# Reading edits to a minibinder against a clostridial methyltransferase

The surface covered by the binder consisted of a helix, neighboring strands and nearby loops on a class I SAM-dependent methyltransferase from Clostridia. The binder was a minibinder of 66 residues with three helices.

Target sequence: MQSQLVFQEEKERERLRRQNLLLSQAEKPALEHFFKGKSELSVLDIGCNDGARTFHRFSDDRISRVIGLEYNQQLVERANSQYGNTKFSFYQMDVDRDSFSADFQKLCTEPEDREFDLICLSFVLMHLHDGEKLLRTLKNFLKKGGVIFITESNDRISTLAPDEKNLLGQFLDILKEDKYAGKRETGQAVPGWLTNCGYDHIHVWCKGISAAKGEQQQKEDIFQTFFSYLPEDVEILLAEEPDNRKYQDWQNWLKKNYEELQQLILSEESEITMGMQILSCERGSL

Starting binder sequence: MRKFTEEQEKLLFSLYDMVLNYIESNPDATEDQIIAFIKIVYSGYRDYGVTEDEAIEFFLEKLKQR

In silico complex, binder last:
């Protein structure tokens, strides 16, 4: 039991590491566009996890201050231990609480320390009760001309070829209803939320993380990042509701099809794209 | 309305999902407001071989079919 729990934690840590590398590939041009010609930038990274991606993304000399917020206290402690310094600080915070604005203001006691040039949310809004409320609150923590940078899933643009049985589509249909995967269609709502909140210069990219024929390391990274966690989620869901017929059907689908899907994704002849939305916008009028 | 490539259709349907979400949260939105929103979500995709006018036409036609 204890050694299996250690292996599961290590496996999830490796999955998050691969996810961070893949996402950095997709967002780097947009971030560089924002950073160009600037200095002394301050960044708020919401959902910083163990801090590895936050540190990797924002070690740039043009950035002078980075605050990471994360719900899980153990991850925050790890982030500060591994990456904390005069530039990077990580704090436990539940951004979904009604008290979030007040709690954050207590953390940054000086008014100028509460305003950022860049606020990032990567796969955060999909896990929140009220993402639009958070976006409305965050306007108060942006400097004039400050930017929010948002990443969410977009399964509509995900593809796998060849896939004659549509195993990708069947897998994504399960994932869409898996509560532990978050609300995977949130990215489609975000542009409207930003508009309703009065953000300006909303820019939307439908981006993909792709592997072409023969790109075998990229295919392995994609598989481990996006396809490796559903079997564990289904085990948890069945433990919570053993008689749930839908979850039983998902388990049976995985037993029948998961290895075949893996072989398709990892085949030399396949091409795969995992879809996401990358959004940027400016604060606008308060 | 012309025939779009498979990649262009994925883009159009992805952006159309955003338009539907906007309308659901803004049930009193006028057609002019909907068109302004379409222009917002389209603005980053000018180089995909689908013009802004083609995207607007596509979305307004799909909305009539609802």
């Amino acid at each position: 039991m204890q050694s299996q729990l250690v292996f599961q934690e290590e496996k999830e840590r490796e999955r998050l590491r691969r996810q961070n590398l893949l996402l950095s590939q997709a967002e780097k041009p947009a971030l560089e566009h924002f950073f160009k010609g600037k200095s002394e930038l301050s960044v708020l990274d919401i959902g910083c996890n163990d801090g590895a991606r936050t540190f990797h993304r924002f070690s740039d000399d043009r950035i002078s201050r980075v605050i990471g917020l994360e719900y899980n206290q153990q991850l925050v402690e790890r982030a500060n231990s591994q990456y904390g310094n005069t530039k990077f600080s990580f704090y436990q915070m539940d951004v979904d609480r009604d008290s979030f604005s007040a709690d954050f203001q207590k953390l940054c006691t000086e008014p100028e320390d509460r305003e950022f040039d860049l606020i990032c949310l990567s796969f955060v809004l999909m896990h929140l009760h009220d993402g639009e409320k958070l976006l409305r609150t965050l306007k108060n923590f942006l400097k004039k001309g400050g930017v929010i940078f948002i990443t969410e899933s977009n399964d509509r643009i995900s593809t796998l070829a060849p896939d004659e049985k549509n195993l990708l589509g069947q897998f994504l249909d399960i994932l869409k209803e898996d509560k532990y995967a978050g609300k995977r269609e949130t990215g489609q709502a975000v542009p409207g939320w930003l508009t309703n909140c009065g953000y300006d210069h909303i820019h939307v990219w439908c981006k993909g993380i792709s592997a072409a024929k023969g790109e075998q390391q990229q295919k392995e990274d994609i598989f481990q990042t996006f396809f490796s966690y559903l079997p564990e989620d289904v085990e948890i869901l069945l433990a919570e509701e053993p008689d749930n017929r839908k979850y039983q059907d998902w388990q049976n689908w995985l037993k029948k099809n998961y290895e075949e899907l893996q072989q398709l994704i990892l085949s030399e002849e396949s091409e795969i794209t995992m879809g996401m939305q990358i959004l940027s916008c400016e604060r606008g009028s308060l | 309305m012309r025939k779009f490539t498979e990649e262009q259709e994925k883009l159009l349907f992805s952006l159309y999902d955003m338009v539907l979400n906007y309308i659901e949260s803004n049930p009193d939105a006028t057609e002019d407001q909907i068109i302004a929103f379409i222009k917002i979500v389209y603005s980053g995709y000018r180089d995909y071989g689908v013009t802004e006018d083609e995207a607007i036409e596509f979305f307004l036609e799909k909305l009539k079919q609802r």

Nothing here was measured in a lab: all structures were computed, and each effect was judged from the predicted interface. Each step applied an edit to the baseline, meaning the best design up to that point. Target residues are labelled as such, and all others belong to the binder.

## 1. G44->Y

G44->Y came out far behind in the prediction. G44, in the loop after helix 2, had only grazed target V204, and with tyrosine there the binder could not be placed with confidence. A large, rigid ring may not have fitted beside the target strand, though there were no reliable contacts to confirm this. The starting design remained the baseline.

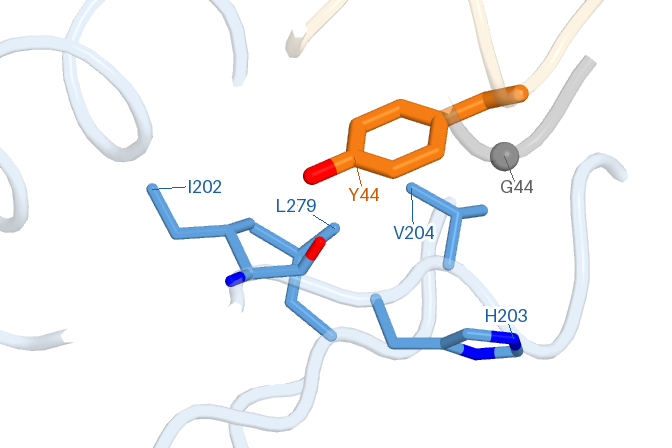
G44->Y is shown with the old residue in gray, the new side chain in orange, and target I202, H203, V204 and L279 in blue. Throughout, dashed lines are the polar contacts of just the one model drawn; only those that persist from model to model count as bonds in the text.

## 2. D17->S

D17->S was predicted to improve binding. On helix 1, D17 had formed a salt bridge with target R156 and rested against target Q188. Serine packed against both and hydrogen-bonded to both. The backbone of S14 also gained a bond to target Q188, while F13 lost contact with target R156.

A small hydroxyl serving two partners apparently suited this polar patch better than a charge pair did. S17 was carried forward.

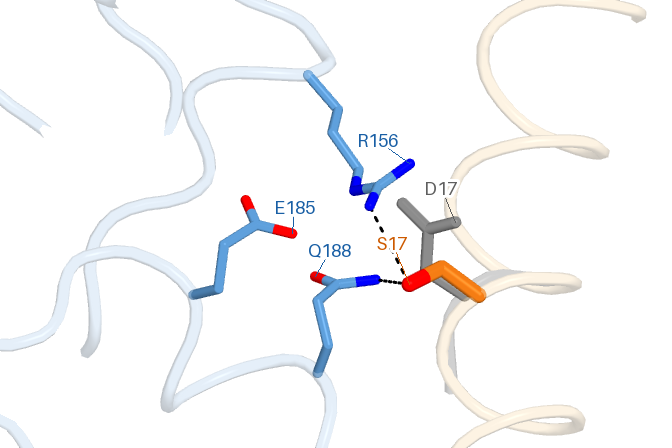
D17->S is shown with target R156, E185 and Q188.

## 3. F37->K

F37->K was predicted to impair binding severely. From helix 2, F37 had lain against target P191, G192 and T195, whereas the lysine variant gave no trustworthy arrangement of the complex. Proline and glycine offer a largely nonpolar surface, so burying a charge there was probably costly. F37 stayed.

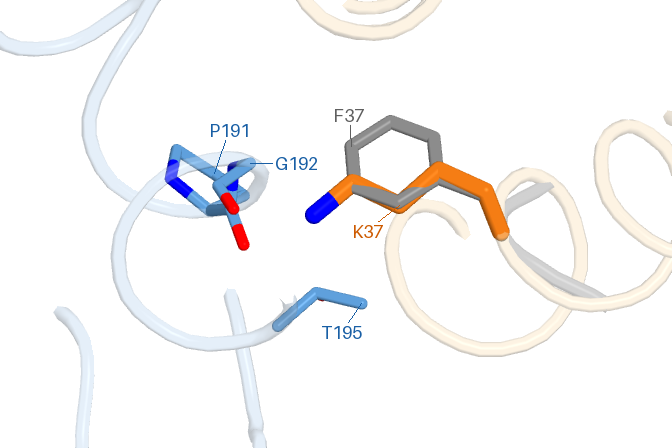
F37->K is overlaid on the earlier design's pose, beside target P191, G192 and T195.

## 4. N21->W

The prediction put N21->W behind the baseline. Tryptophan touched the same target residues, Q188 and A189, that asparagine had reached from helix 1, and Y22 gained contact with target T195. These contacts did not explain the setback, but the much larger side chain found no new partner of its own. The edit was dropped.

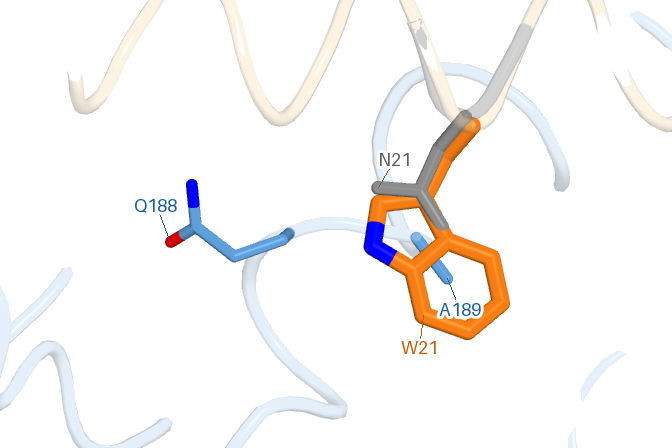
N21->W is shown next to target Q188 and A189.

## 5. Y22->G

Y22->G was predicted to be harmless, with no clear benefit. This helix 1 tyrosine had only brushed target G192, T195 and N196, and glycine still brushed target G192.

Elsewhere, S25 gained a hydrogen bond to target N196, and target K207 gained packing from Y45 and a salt bridge from D47. In exchange, L11 lost contact with target C206, M18 lost contact with target V204, and S17 lost its bond to target R156. The gains and losses may have cancelled, and the baseline kept Y22.

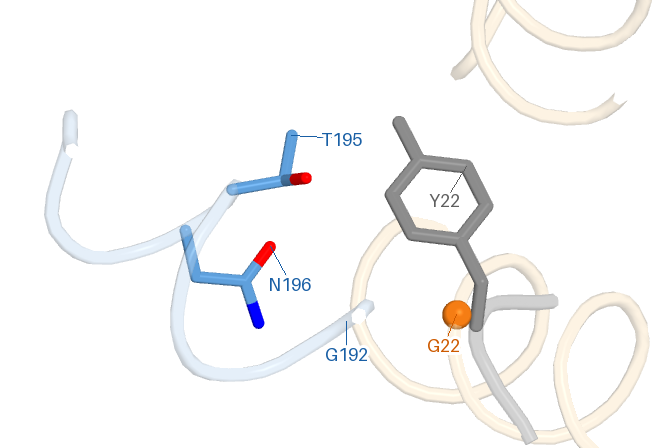
Y22->G is shown with target G192, T195 and N196.

## 6. F59->I

F59->I came out ahead in the prediction. Neither side chain at this helix 3 position made steady contact with the target. Even so, hydrogen bonds appeared from S14 to target Q188 and from S25 to target N196. The bond from S17 to target R156 disappeared, as did the packing of L11 against target C206 and of M18 against target P191.

The effect was presumably indirect, perhaps a change in how the binder's helices settled together. I59 joined S17 in the baseline.

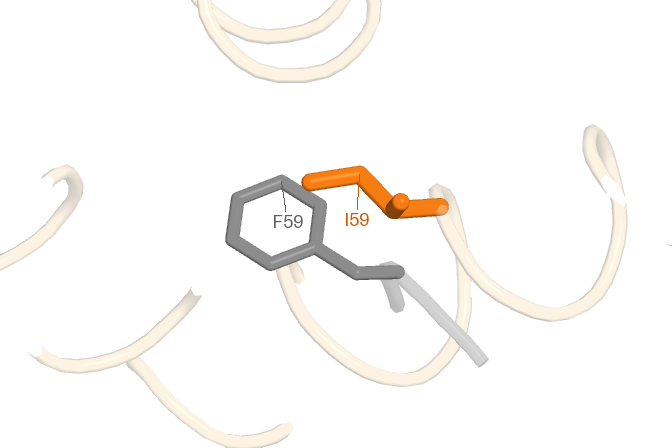
F59->I is shown with no target residue near enough to be drawn.

## 7. S14->N

S14->N was predicted to be harmful. Like serine, asparagine hydrogen-bonded from helix 1 to target N154 and Q188. However, the position lost its packing against target R156 and the bond from its backbone to target Q188, although S17 regained its bond to target R156. The longer side chain may have kept the helix from sitting as closely. S14 was retained.

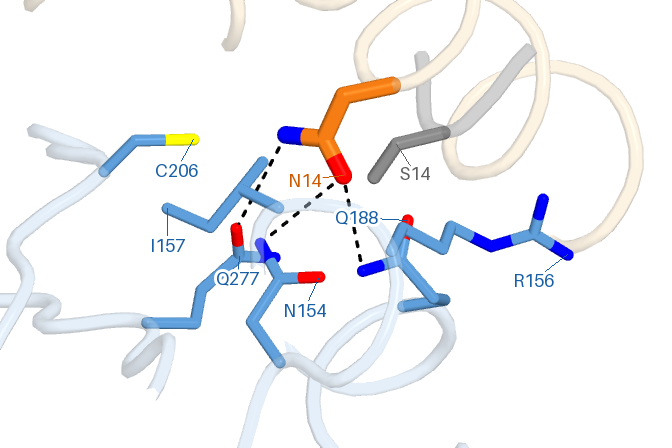
S14->N is shown among target N154, R156, I157, Q188, C206 and Q277.

## 8. S25->Q

S25->Q came out about level with the baseline in the prediction. At the end of helix 1, serine had hydrogen-bonded to target N196. Glutamine kept that bond, added others to the backbone of target A189 and W193, and lay against target G192 and W193. S17 also bonded to target R156, and Y45 and Y48 engaged target C206.

More contacts thus brought no advantage, possibly because holding a flexible side chain still has a cost. S25 stayed.

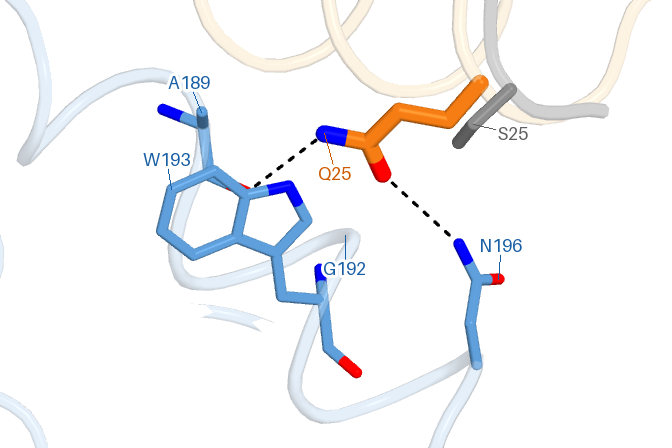
S25->Q is shown with target A189, G192, W193 and N196.

## 9. N26->V

Predicted binding was essentially unchanged by N26->V. In the loop after helix 1, N26 had hydrogen-bonded to target N196, which valine only skimmed. That bond seemed dispensable, perhaps because S25 engaged the same partner. The baseline kept N26.

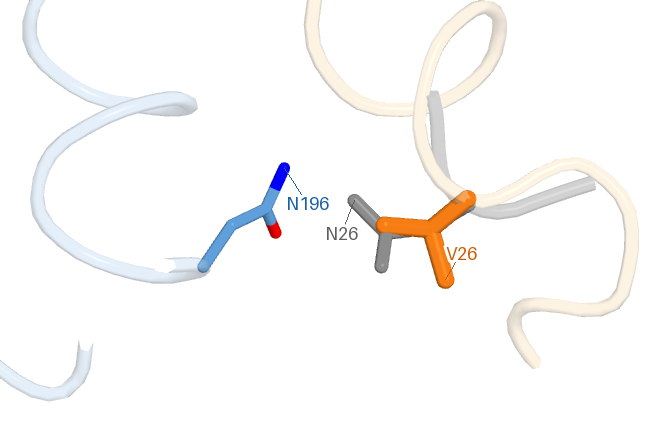
N26->V is shown beside target N196.

## 10. F37->M

F37->M was predicted to be harmless but no better. In this baseline, phenylalanine covered target P191 and G192. Methionine covered target P191 and T195, while Y22 picked up target G192. Set beside the lysine result, this suggested that the site needed a hydrophobic side chain but not necessarily a ring. F37 remained.

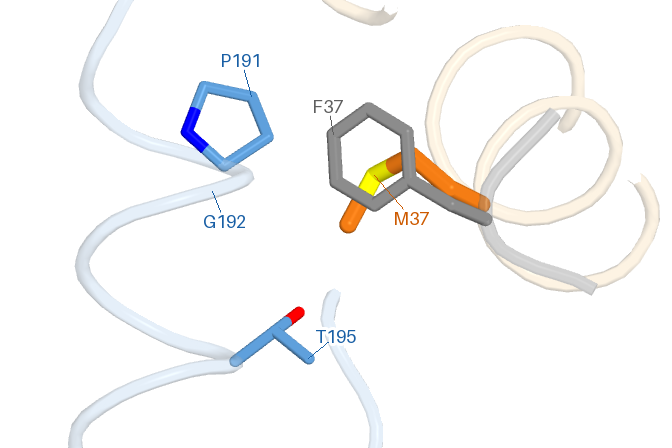
F37->M is shown with target P191, G192 and T195.

## 11. G44->L

G44->L finished neither ahead nor behind in the prediction. Where glycine had lightly touched target V204 and K207, leucine packed along target I202, H203 and V204. Y45 gained a hydrogen bond to target N154, but I40 lost its contact with target I202.

The position evidently had room for some side chains, though leucine may have partly just taken over the role of I40. The edit was not kept.

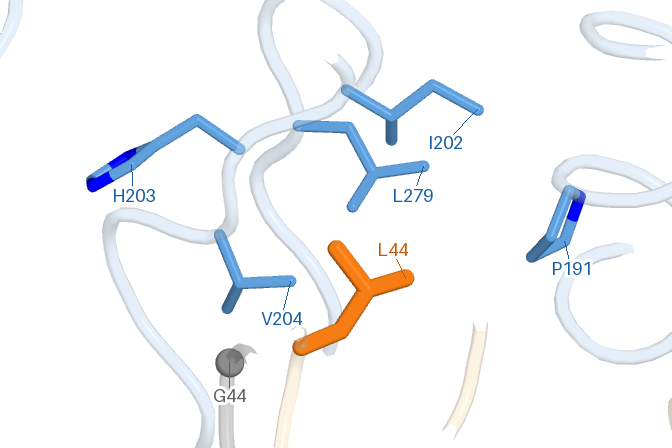
G44->L is shown with target P191, I202, H203, V204 and L279.

## 12. G44->N

G44->N was predicted to impair binding. In place of glycine's glancing contacts, asparagine leaned on target W205, and Y45 gained contact with target C206. The amide made no hydrogen bond to the target, so it may have given up water without compensation, a cost that leucine would not pay. G44 stayed.

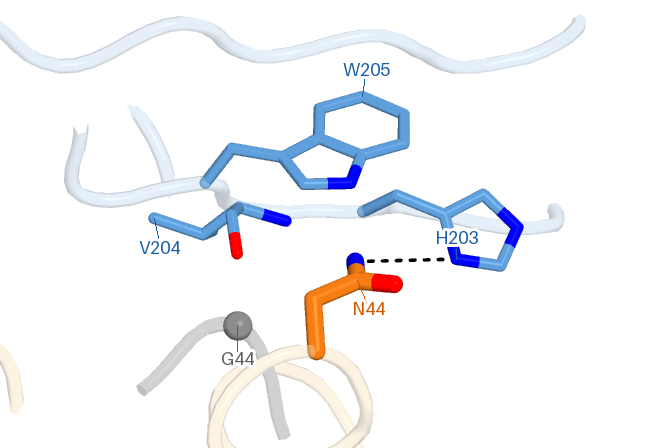
G44->N is shown beside target H203, V204 and W205.

## 13. Y45->E

Y45->E made no clear difference to predicted binding. This loop tyrosine had packed against target V204 and K207 and hydrogen-bonded to target Q277. Glutamate instead touched target W205 and C206 and bonded to the backbone of the latter. L11 regained contact with target C206, and M18 with target P191 and V204. The ring appeared replaceable, but the baseline did not change.

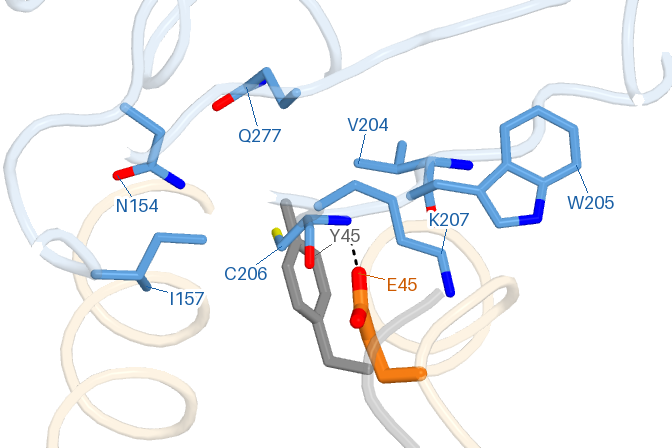
Y45->E is shown with target residues including V204, W205, C206, K207 and Q277.

## 14. K10->W

K10->W fell far behind in the prediction. From helix 1, lysine had hydrogen-bonded to the backbone of target S158, and with tryptophan no dependable binding pose emerged. A slender, flexible amine probably suited this target loop better than a bulky ring, although the cause could not be traced through contacts. K10 was kept.

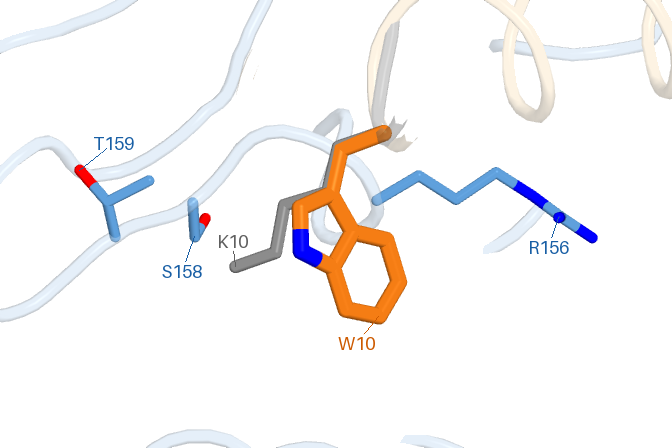
K10->W is overlaid on the earlier design's pose, near target R156, S158 and T159.

## 15. Y45->N

Y45->N was predicted to be helpful. Asparagine gave up tyrosine's packing and its bond to target Q277. It instead hydrogen-bonded to the backbone of target V204 and C206 and nestled against the latter. Packing was also gained between K10 and target I157, L11 and target C206, and M18 and target P191.

A short amide can both donate and accept hydrogen bonds, which suits exposed strand backbone. That may explain its advantage over glutamate, which normally only accepts them and bonded to target C206 alone. N45 entered the baseline.

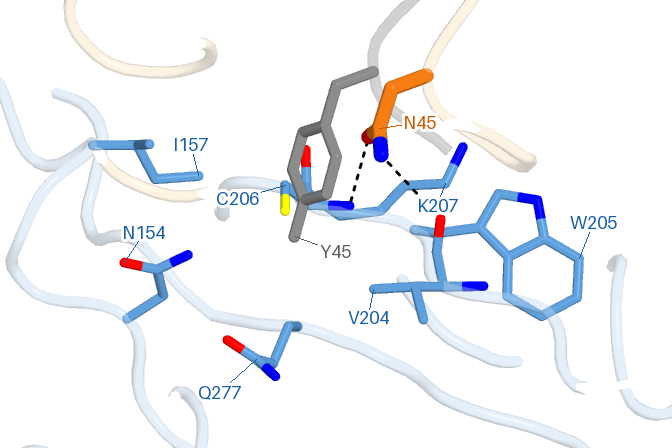
Y45->N is shown with target residues including I157, V204, W205, C206 and Q277.

## The resulting design

The best design carried D17->S + F59->I + Y45->N. It came out far ahead of the start in the prediction, with a confidently modelled interface.

Final binder sequence: MRKFTEEQEKLLFSLYSMVLNYIESNPDATEDQIIAFIKIVYSGNRDYGVTEDEAIEFILEKLKQR

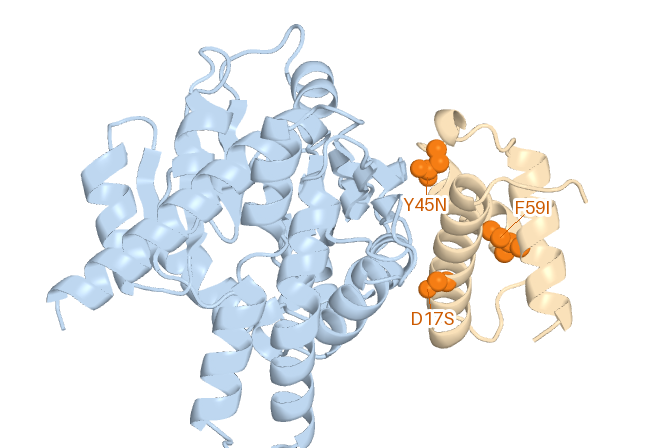
The whole final complex is shown with the target in pale blue, the binder in pale orange, and the side chains that differ from the start as orange spheres.

## What this target wants from a binder

Along helix 1, the predictions favored small polar side chains facing target N154, R156 and Q188, with serine preferred to asparagine at 14 and to aspartate at 17. K10 lay against target I157 and T159, while L11, M18 and N21 supplied further packing.

Over target P191, G192 and T195, they favored a hydrophobic residue at 37, either phenylalanine or methionine, with I40 and V41 packing nearby. At the target strand, they favored asparagine at 45, which joined S43, G44 and Y48 in hydrogen bonding to the backbone at target V204 and C206. Position 44 accepted glycine or leucine. Away from the interface, isoleucine was preferred to phenylalanine at 59.

The edits tried at 22, 25 and 26 made little difference, even when they added contacts. The predictions argued against tryptophan at 21 and asparagine at 14 or 44, and most strongly against tryptophan at 10, lysine at 37 and tyrosine at 44.